# Designing a helical minibinder for a DUF2087 protein

## The starting design

The target is a DUF2087 domain-containing protein from Vagococcus hydrophili, or possibly one domain of it.

Target sequence: MDEIKKKYFKDNRLTVIPKKEKNKLEVFSYCASFFEEDKEYSEVEINEVIMAFYDDYSIIRRYLVDYHFLERDKYGKVYKKTAKSS

Starting binder, 93 residues: SLEARVDLALSHLLYLLRKLKQLKKVANRKQRRVAKAAIKAAKVAIKLAKKAKEEAKKGAPGVEEKLRGLRRRAEKIHHARMRVKREVQRDQQ

In silico complex, binder last:
Amino acid sequence: MDEIKKKYFKDNRLTVIPKKEKNKLEVFSYCASFFEEDKEYSEVEINEVIMAFYDDYSIIRRYLVDYHFLERDKYGKVYKKTAKSS
Amino acid sequence: SLEARVDLALSHLLYLLRKLKQLKKVANRKQRRVAKAAIKAAKVAIKLAKKAKEEAKKGAPGVEEKLRGLRRRAEKIHHARMRVKREVQRDQQ
Repeated sequence: MDEIKKKYFKDNRLTVIPKKEKNKLEVFSYCASFFEEDKEYSEVEINEVIMAFYDDYSIIRRYLVDYHFLERDKYGKVYKKTAKSS
Repeated sequence: SLEARVDLALSHLLYLLRKLKQLKKVANRKQRRVAKAAIKAAKVAIKLAKKAKEEAKKGAPGVEEKLRGLRRRAEKIHHARMRVKREVQRDQQ
């Protein structure tokens, strides 16, 4: 649990994006913990959360959507944290 | 948790303060004035974030609204930093 934080974060900031998919999933799952359940975010609001731990927020935002930790509409106007149950 | 989200905002502001102080050292007069204003804003926001963190520990009402304000403050400071950073980098080319 804290192993991911110790390995990939320093001072609550992500230092490197892992290359291996298993490690990416663990890191992005941890990143997802900073988003609220059942809340609609604008893209700006998503960026505000991510910039707190990574300067290049666009790449992290894309990963979080691609790995299904966030969902967005077709035009990228509304984002939500992905519900865990199907 | 709310406390964890406030703590992340505090950490971001501390990071921004550190980076702005570094940029100030290599900035020209106009850039340094922008960096100093952003530093002042970061210091105010850090004080507010520390108070909000203590309020979150106590379960006080209104912390979510305060967090929203802290994120807006951090966003403005972040973009001020990035503007100065880009200008300093261009001057070095």

All structures and outcomes here come from computer prediction, and real binding may differ.

The binder meets the target with helices 1 and 3. On helix 1, Arg5 pairs with target Glu36, and Leu8 rests against target Phe34, Ala52 and Phe53. Binder Ser11, His12 and Tyr15 hydrogen-bond to target Asn12, the Met51 backbone and Asp55, respectively.

On helix 3, Glu64, Arg71 and Glu75 lie near like charges on the target: Glu36, Lys39 and Glu48, in that order. Binder His78 lies against target Met51 and Asp55, and binder Arg81 forms a salt bridge to that aspartate.

Each trial makes one or more swaps in the baseline, the best binder so far, and is compared with it.

## Helix 3 along target Glu48 and Met51

Trial 1 combines D7E and H78F. Asp7, on helix 1, only grazes target Asn12, while His78 touches target Met51 and Asp55. The pair is predicted to help binding greatly, and the variant becomes the baseline.

Phe78 keeps the histidine's partners and adds target Tyr57, and binder Met82 now meets target Asp55. Glu7 makes no lasting contact. A nonpolar ring plausibly suits the methionine and tyrosine better than polar histidine does, though this trial cannot separate the two swaps.

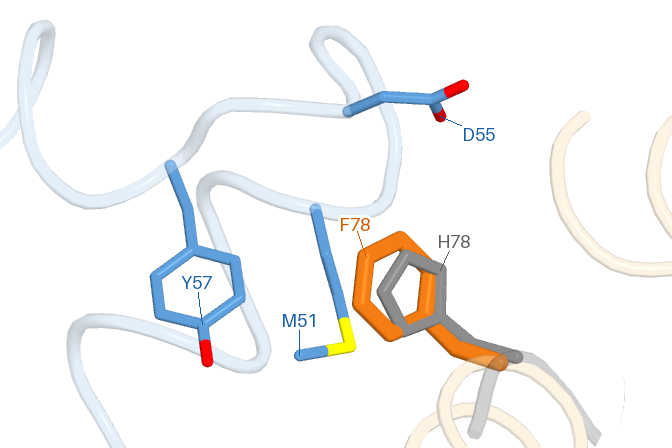
H78F beside target Met51, Asp55 and Tyr57, with the old side chain in gray, the new one in orange and target residues in blue. The close-ups each come from a single predicted structure, whose polar contacts are dashed; a bond that most other predictions lack is treated as absent in the text.

Trial 2 makes E75R. Glu75 lies against target Met51 and Glu48, sharing the latter's negative charge. With this swap, the binder outperforms the baseline in the prediction, and Arg75 is carried forward.

The arginine forms a salt bridge with target Glu48, keeps Met51 and reaches Val44. Binder Ser11 also picks up its hydrogen bond to target Asn12 again. The gain probably comes from turning repulsion into attraction with a side chain long enough to cover nonpolar surface.

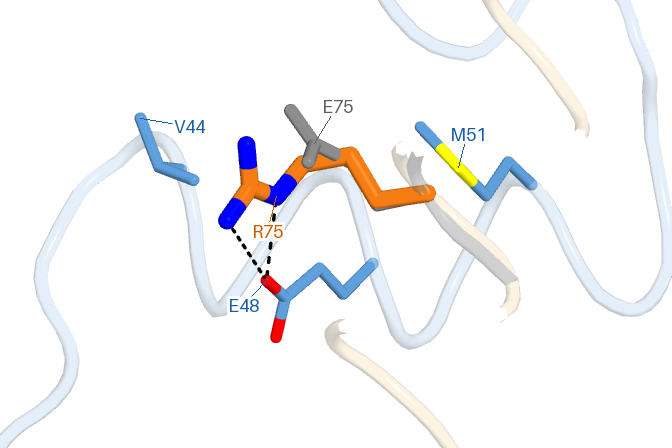
E75R with target Val44, Glu48 and Met51.

Trial 3 tests R71Q. In the baseline, Arg71 rests on target Glu48 and Val49, near the positive Lys39. With glutamine here, the target is expected to be engaged about as well as before, so the baseline stays.

Gln71 touches only target Glu48, and binder Ser11 loses its hydrogen bond to target Asn12. Relief from the like charge may offset the lost contacts.

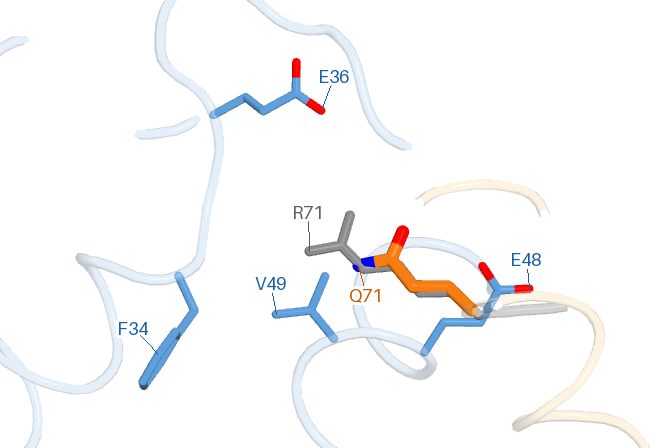
R71Q with target Phe34, Glu36, Glu48 and Val49.

Trial 4 makes R75I, replacing the arginine that pairs with target Glu48 and covers Val44 and Met51. Predicted affinity is far lower than the baseline's, and the swap is dropped.

Ile75 still touches target Glu48 and Met51, but the salt bridge and the Val44 contact are gone. Binder Arg71 also leaves target Glu48 and Val49, although binder Tyr15 settles against target Asp55. A short, uncharged side chain seems unable to replace arginine's reach and charge.

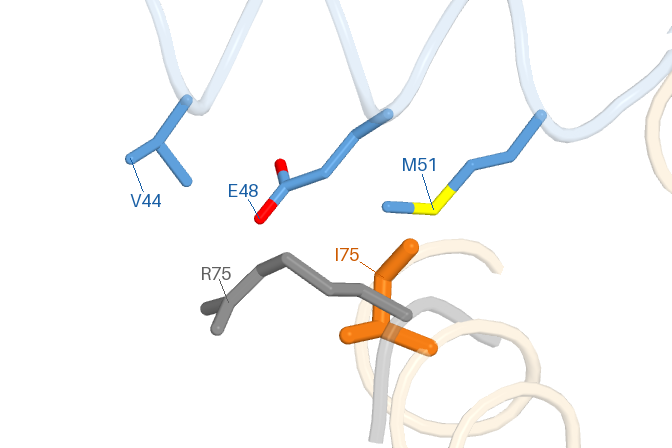
R75I with target Val44, Glu48 and Met51.

## Contacts on helices 1 and 3

Trial 5 brings together S11K, Y15Q and H79W. Ser11 hydrogen-bonds to target Asn12 and the Asp11 backbone. Tyr15 leans on target Arg13 and hydrogen-bonds to Asp55, while His79, on helix 3, touches target Tyr57. The set is predicted to hinder binding severely and is not kept.

The variant has no reliable placement on the target, so its contacts cannot be read. Lysine may be too long for the serine's site, glutamine lacks tyrosine's ring, and tryptophan adds bulk. Any of these could be responsible.

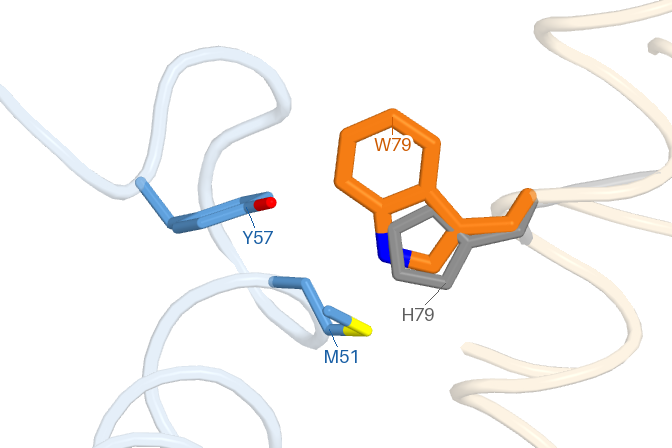
H79W near target Met51 and Tyr57, with the variant laid onto the earlier design's pose.

Trial 6 pairs L8M with R75K. Leu8 sits against target Phe34, Ala52 and Phe53, and Arg75 spans target Val44, Glu48 and Met51. In the model, this binder falls far short of the baseline, which stands.

Lys75 keeps all of arginine's partners, including the salt bridge. Met8 trades target Phe53 for Asn12, and binder Arg71 loses target Val49. Such modest changes do not readily explain so large a drop. Flexible methionine may fit less snugly than leucine, or lysine may be a poor substitute for arginine's broad, flat tip.

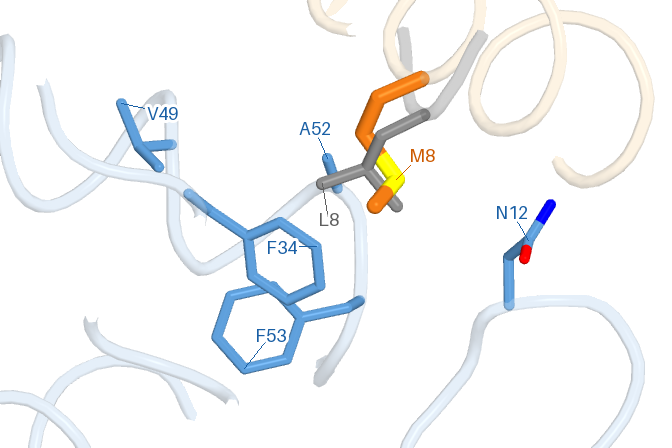
L8M with target Asn12, Phe34, Val49, Ala52 and Phe53.

Trial 7 combines E64A and F78I. Glu64 is near the like-charged target Glu36, and Phe78 covers target Met51, Asp55 and Tyr57. The target is predicted to be engaged far worse than by the baseline, and neither swap is kept.

No dependable binding arrangement emerges. Isoleucine is nonpolar but shorter than phenylalanine and not flat, so it may fail to span the same patch. The alanine could also contribute.

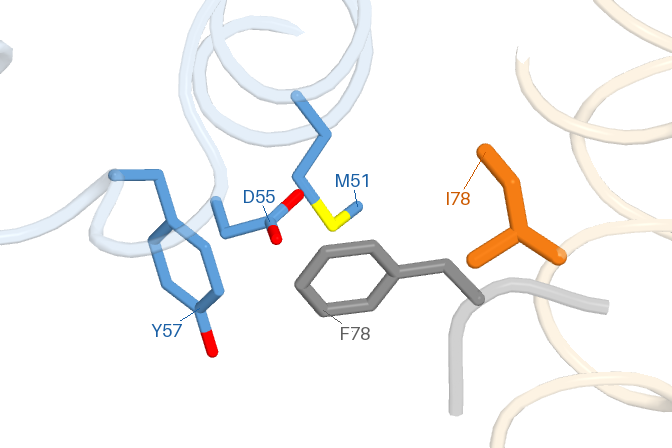
F78I with target Met51, Asp55 and Tyr57.

## The target's acidic residues and their surroundings

Trial 8 makes R71A, trimming the side chain that lies on target Glu48 and Val49 near Lys39. Computed affinity is lower than the baseline's, so Arg71 stays.

Ala71 retains only target Glu48. Binder Ser11 loses its hydrogen bond to target Asn12, and binder Arg68 is no longer close to target Lys39. Glutamine has much the same contacts without the penalty, so alanine may simply fill too little space.

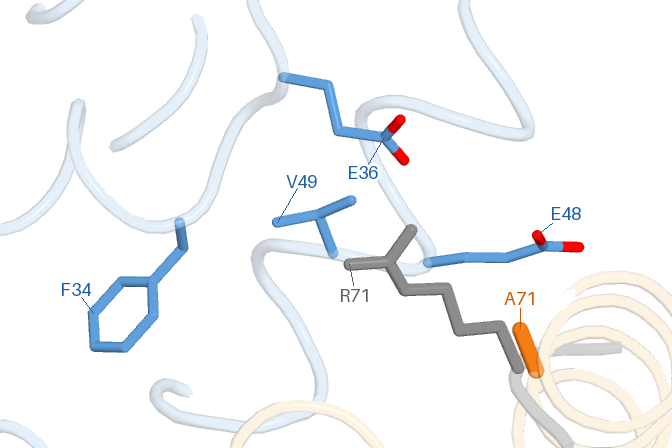
R71A with target Phe34, Glu36, Glu48 and Val49.

Trial 9 applies R5H, R75Q and R81I. These arginines form salt bridges with target Glu36, Glu48 and Asp55, respectively. Arg5 also touches target Phe34, and Arg75 target Val44 and Met51. The combination is expected to hinder binding greatly and is discarded.

The model cannot place the variant with confidence. Losing all these charge pairs at once is a plausible cause. Trial 4 makes position 75 a suspect, but the swaps are not separated here.

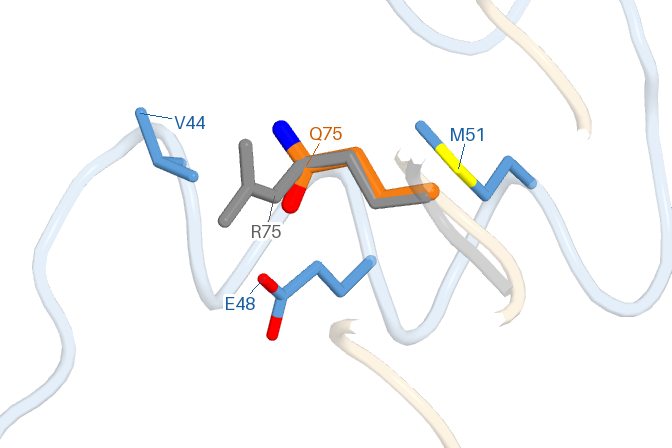
R75Q near target Val44, Glu48 and Met51, with the variant laid onto the earlier design's pose.

Trial 10 pairs E64I with R81Y. Glu64 sits near target Glu36, and Arg81 pairs with target Asp55. The resulting binder roughly matches the baseline in the prediction and is not adopted.

Ile64 rests against target Glu36, while Tyr81 only brushes target Asp55. Binder Arg5 leaves Glu36 to hydrogen-bond with the backbone of target Ser33 and Phe35, near the positive target Lys81. Binder Arg71 is no longer close to target Lys39. Reduced repulsion and new bonds may balance the lost salt bridges, or those bridges may contribute little.

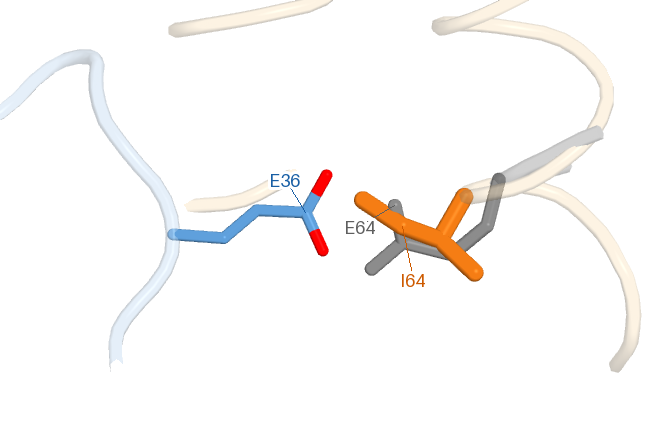
E64I with target Glu36.

Trial 11 makes F78N, replacing the ring that lies across target Met51, Asp55 and Tyr57. Modelled engagement of the target is far worse than the baseline's, and Phe78 stays.

Asn78 hardly reaches target Met51, and binder Met82 loses target Asp55. A small polar side chain apparently leaves this patch uncovered. The swap stands alone, so it shows that position 78 matters, consistent with trials 1 and 7.

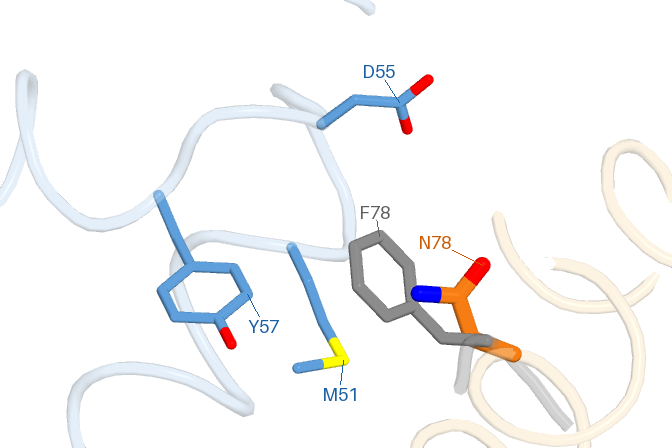
F78N with target Met51, Asp55 and Tyr57.

Trial 12 tests R71K at the position that touches target Glu48 and Val49 beside Lys39. Predicted affinity is far below the baseline's, and the swap is rejected.

Lys71 makes only glancing contact with target Glu48, and binder Ser11 again loses its hydrogen bond to target Asn12. Charge is evidently not what this site needs, since neutral glutamine does as well as arginine. Lysine may keep an unhelpful charge while giving up the packing, though the contacts do not fully explain the size of the drop.

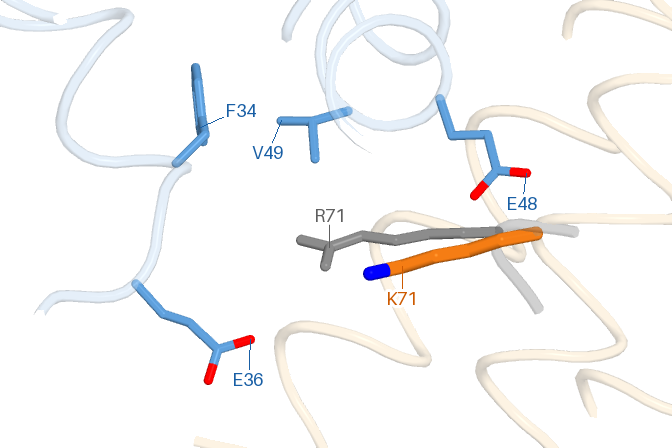
R71K with target Phe34, Glu36, Glu48 and Val49.

## Helix 1 at positions 5, 12 and 15

Trial 13 combines H12Y, Y15Q and R72K. His12 hydrogen-bonds to the target's Met51 backbone and rests on Met51 and Ala52. Tyr15 contacts target Arg13 and Asp55, while Arg72, on helix 3, only skims target Glu48. Together the swaps are predicted to hinder binding badly, and the baseline is unchanged.

No trustworthy placement results. Tyrosine at 12 may be too large to preserve the backbone hydrogen bond. Y15Q also appears in trial 5, which casts suspicion on it, but it is never tested alone.

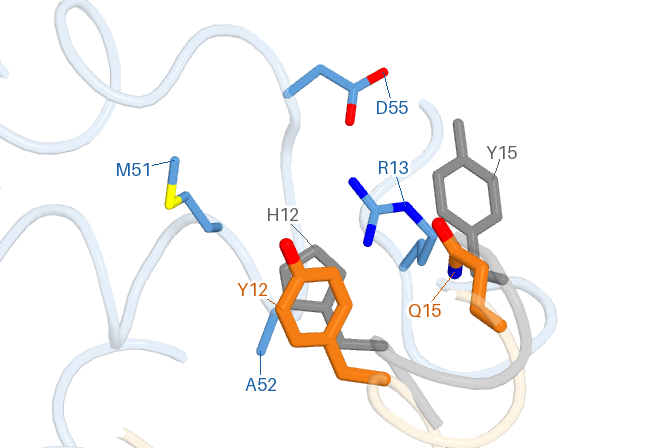
H12Y and Y15Q with target Arg13, Met51, Ala52 and Asp55.

Trial 14 applies R5L, A35V and H79N. Arg5 touches target Phe34 and pairs with Glu36. Ala35, on helix 2, has no lasting target contact, and His79 touches target Tyr57. This binder is expected to outperform the baseline, and all three swaps are carried forward.

Leu5 lies against target Phe34 and Glu36 without a salt bridge. Neither Val35 nor Asn79 holds a steady contact. Leucine beside an aromatic ring is a plausible source of the gain, but the other swaps could act indirectly.

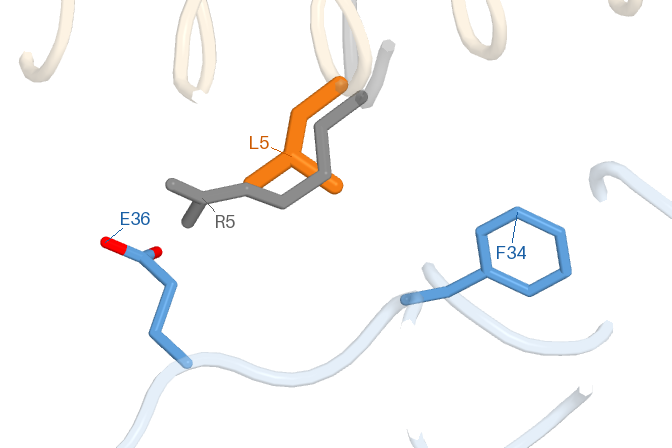
R5L with target Phe34 and Glu36.

## The arginines of helix 3

Trial 15 pairs R71I with R75K. Arg71 rests on target Glu48 and Val49, and Arg75 pairs with Glu48 while covering Val44 and Met51. The target is predicted to be engaged far worse than by the baseline, so both arginines stay.

The variant's position on the target is uncertain. Both residues that lie over target Glu48 change at once, and isoleucine's branching may fit poorly there. R75K also features in trial 6, though neither trial isolates it.

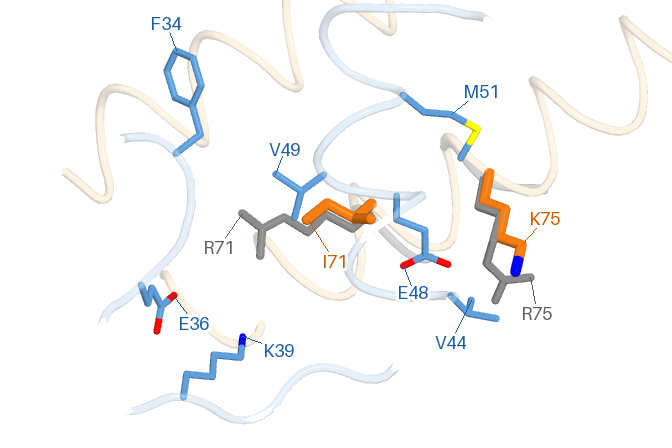
R75K and R71I with target Phe34, Glu36, Lys39, Val44, Glu48, Val49 and Met51.

Trial 16 combines R71I and R81K. Arg71 touches target Glu48 and Val49, and Arg81 pairs with target Asp55. Computed affinity is far lower than the baseline's, and the pair is dropped.

Again the model finds no convincing placement. Isoleucine at 71 is the likelier cause, since it is shared with trial 15 and position 81 accepts a larger change in trial 10.

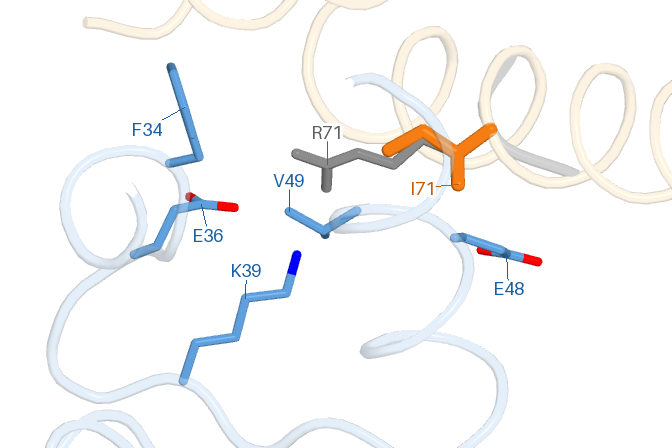
R71I near target Phe34, Glu36, Lys39, Glu48 and Val49, with the variant laid onto the earlier design's pose.

Trial 17 makes R72E and R81Q. Arg72 just brushes target Glu48, and Arg81 forms its salt bridge with target Asp55. The pair is predicted to leave binding about the same, and the baseline stays.

Glu72 remains on the fringe of target Glu48, Gln81 has no lasting contact, and binder Met82 loses target Asp55. Tolerance of a charge reversal and a lost salt bridge suggests that both positions are peripheral.

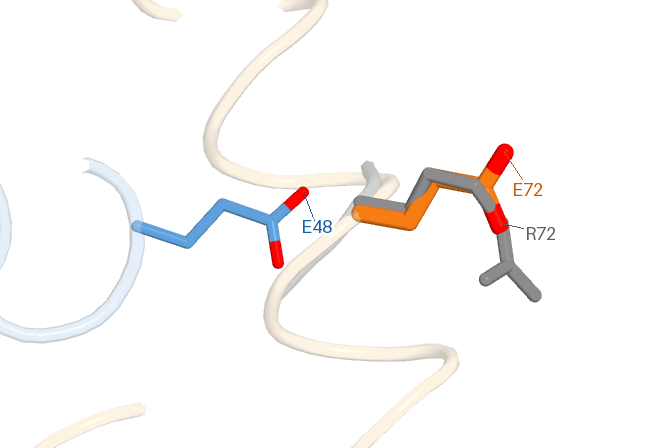
R72E with target Glu48.

## The resulting complex

The best design overall comes from trial 14 and carries R5L, D7E, A35V, E75R, H78F and H79N. It is predicted to bind far better than the starting design, with a confidently modelled interface.

Final sequence: SLEALVELALSHLLYLLRKLKQLKKVANRKQRRVVKAAIKAAKVAIKLAKKAKEEAKKGAPGVEEKLRGLRRRARKIFNARMRVKREVQRDQQ

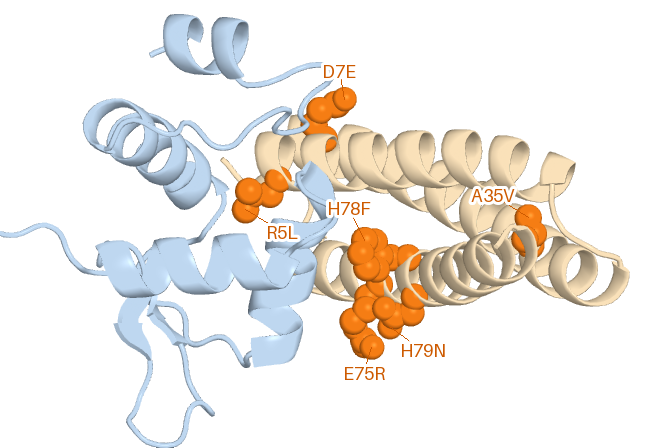
The whole final complex, with the target in pale blue, the binder in pale orange and side chains that differ from the start as orange spheres.

## What this target wants from a binder

The predictions favor a binder built around target Glu48 and Met51. Binder position 75 does best with arginine, which pairs with Glu48 and reaches across Val44 and Met51. Position 78 does best with phenylalanine, a nonpolar ring spanning target Met51, Asp55 and Tyr57. Position 71 takes arginine or glutamine against target Glu48.

On helix 1, the favored design has leucines at 5 and 8 against target Phe34. It keeps Ser11, His12 and Tyr15 hydrogen-bonded to target Asn12, the Met51 backbone and Asp55. This evidence is weaker, because these positions change only alongside others. Binder positions 64, 72 and 81 appear more tolerant, and the salt bridges from 5 and 81 seem dispensable.

The predictions argue against glutamate or isoleucine at 75, a small polar residue at 78, and alanine, lysine or probably isoleucine at 71. They also discourage treating lysine as interchangeable with arginine: every variant with that exchange is modelled to bind far worse, although only the one at 71 is tested alone.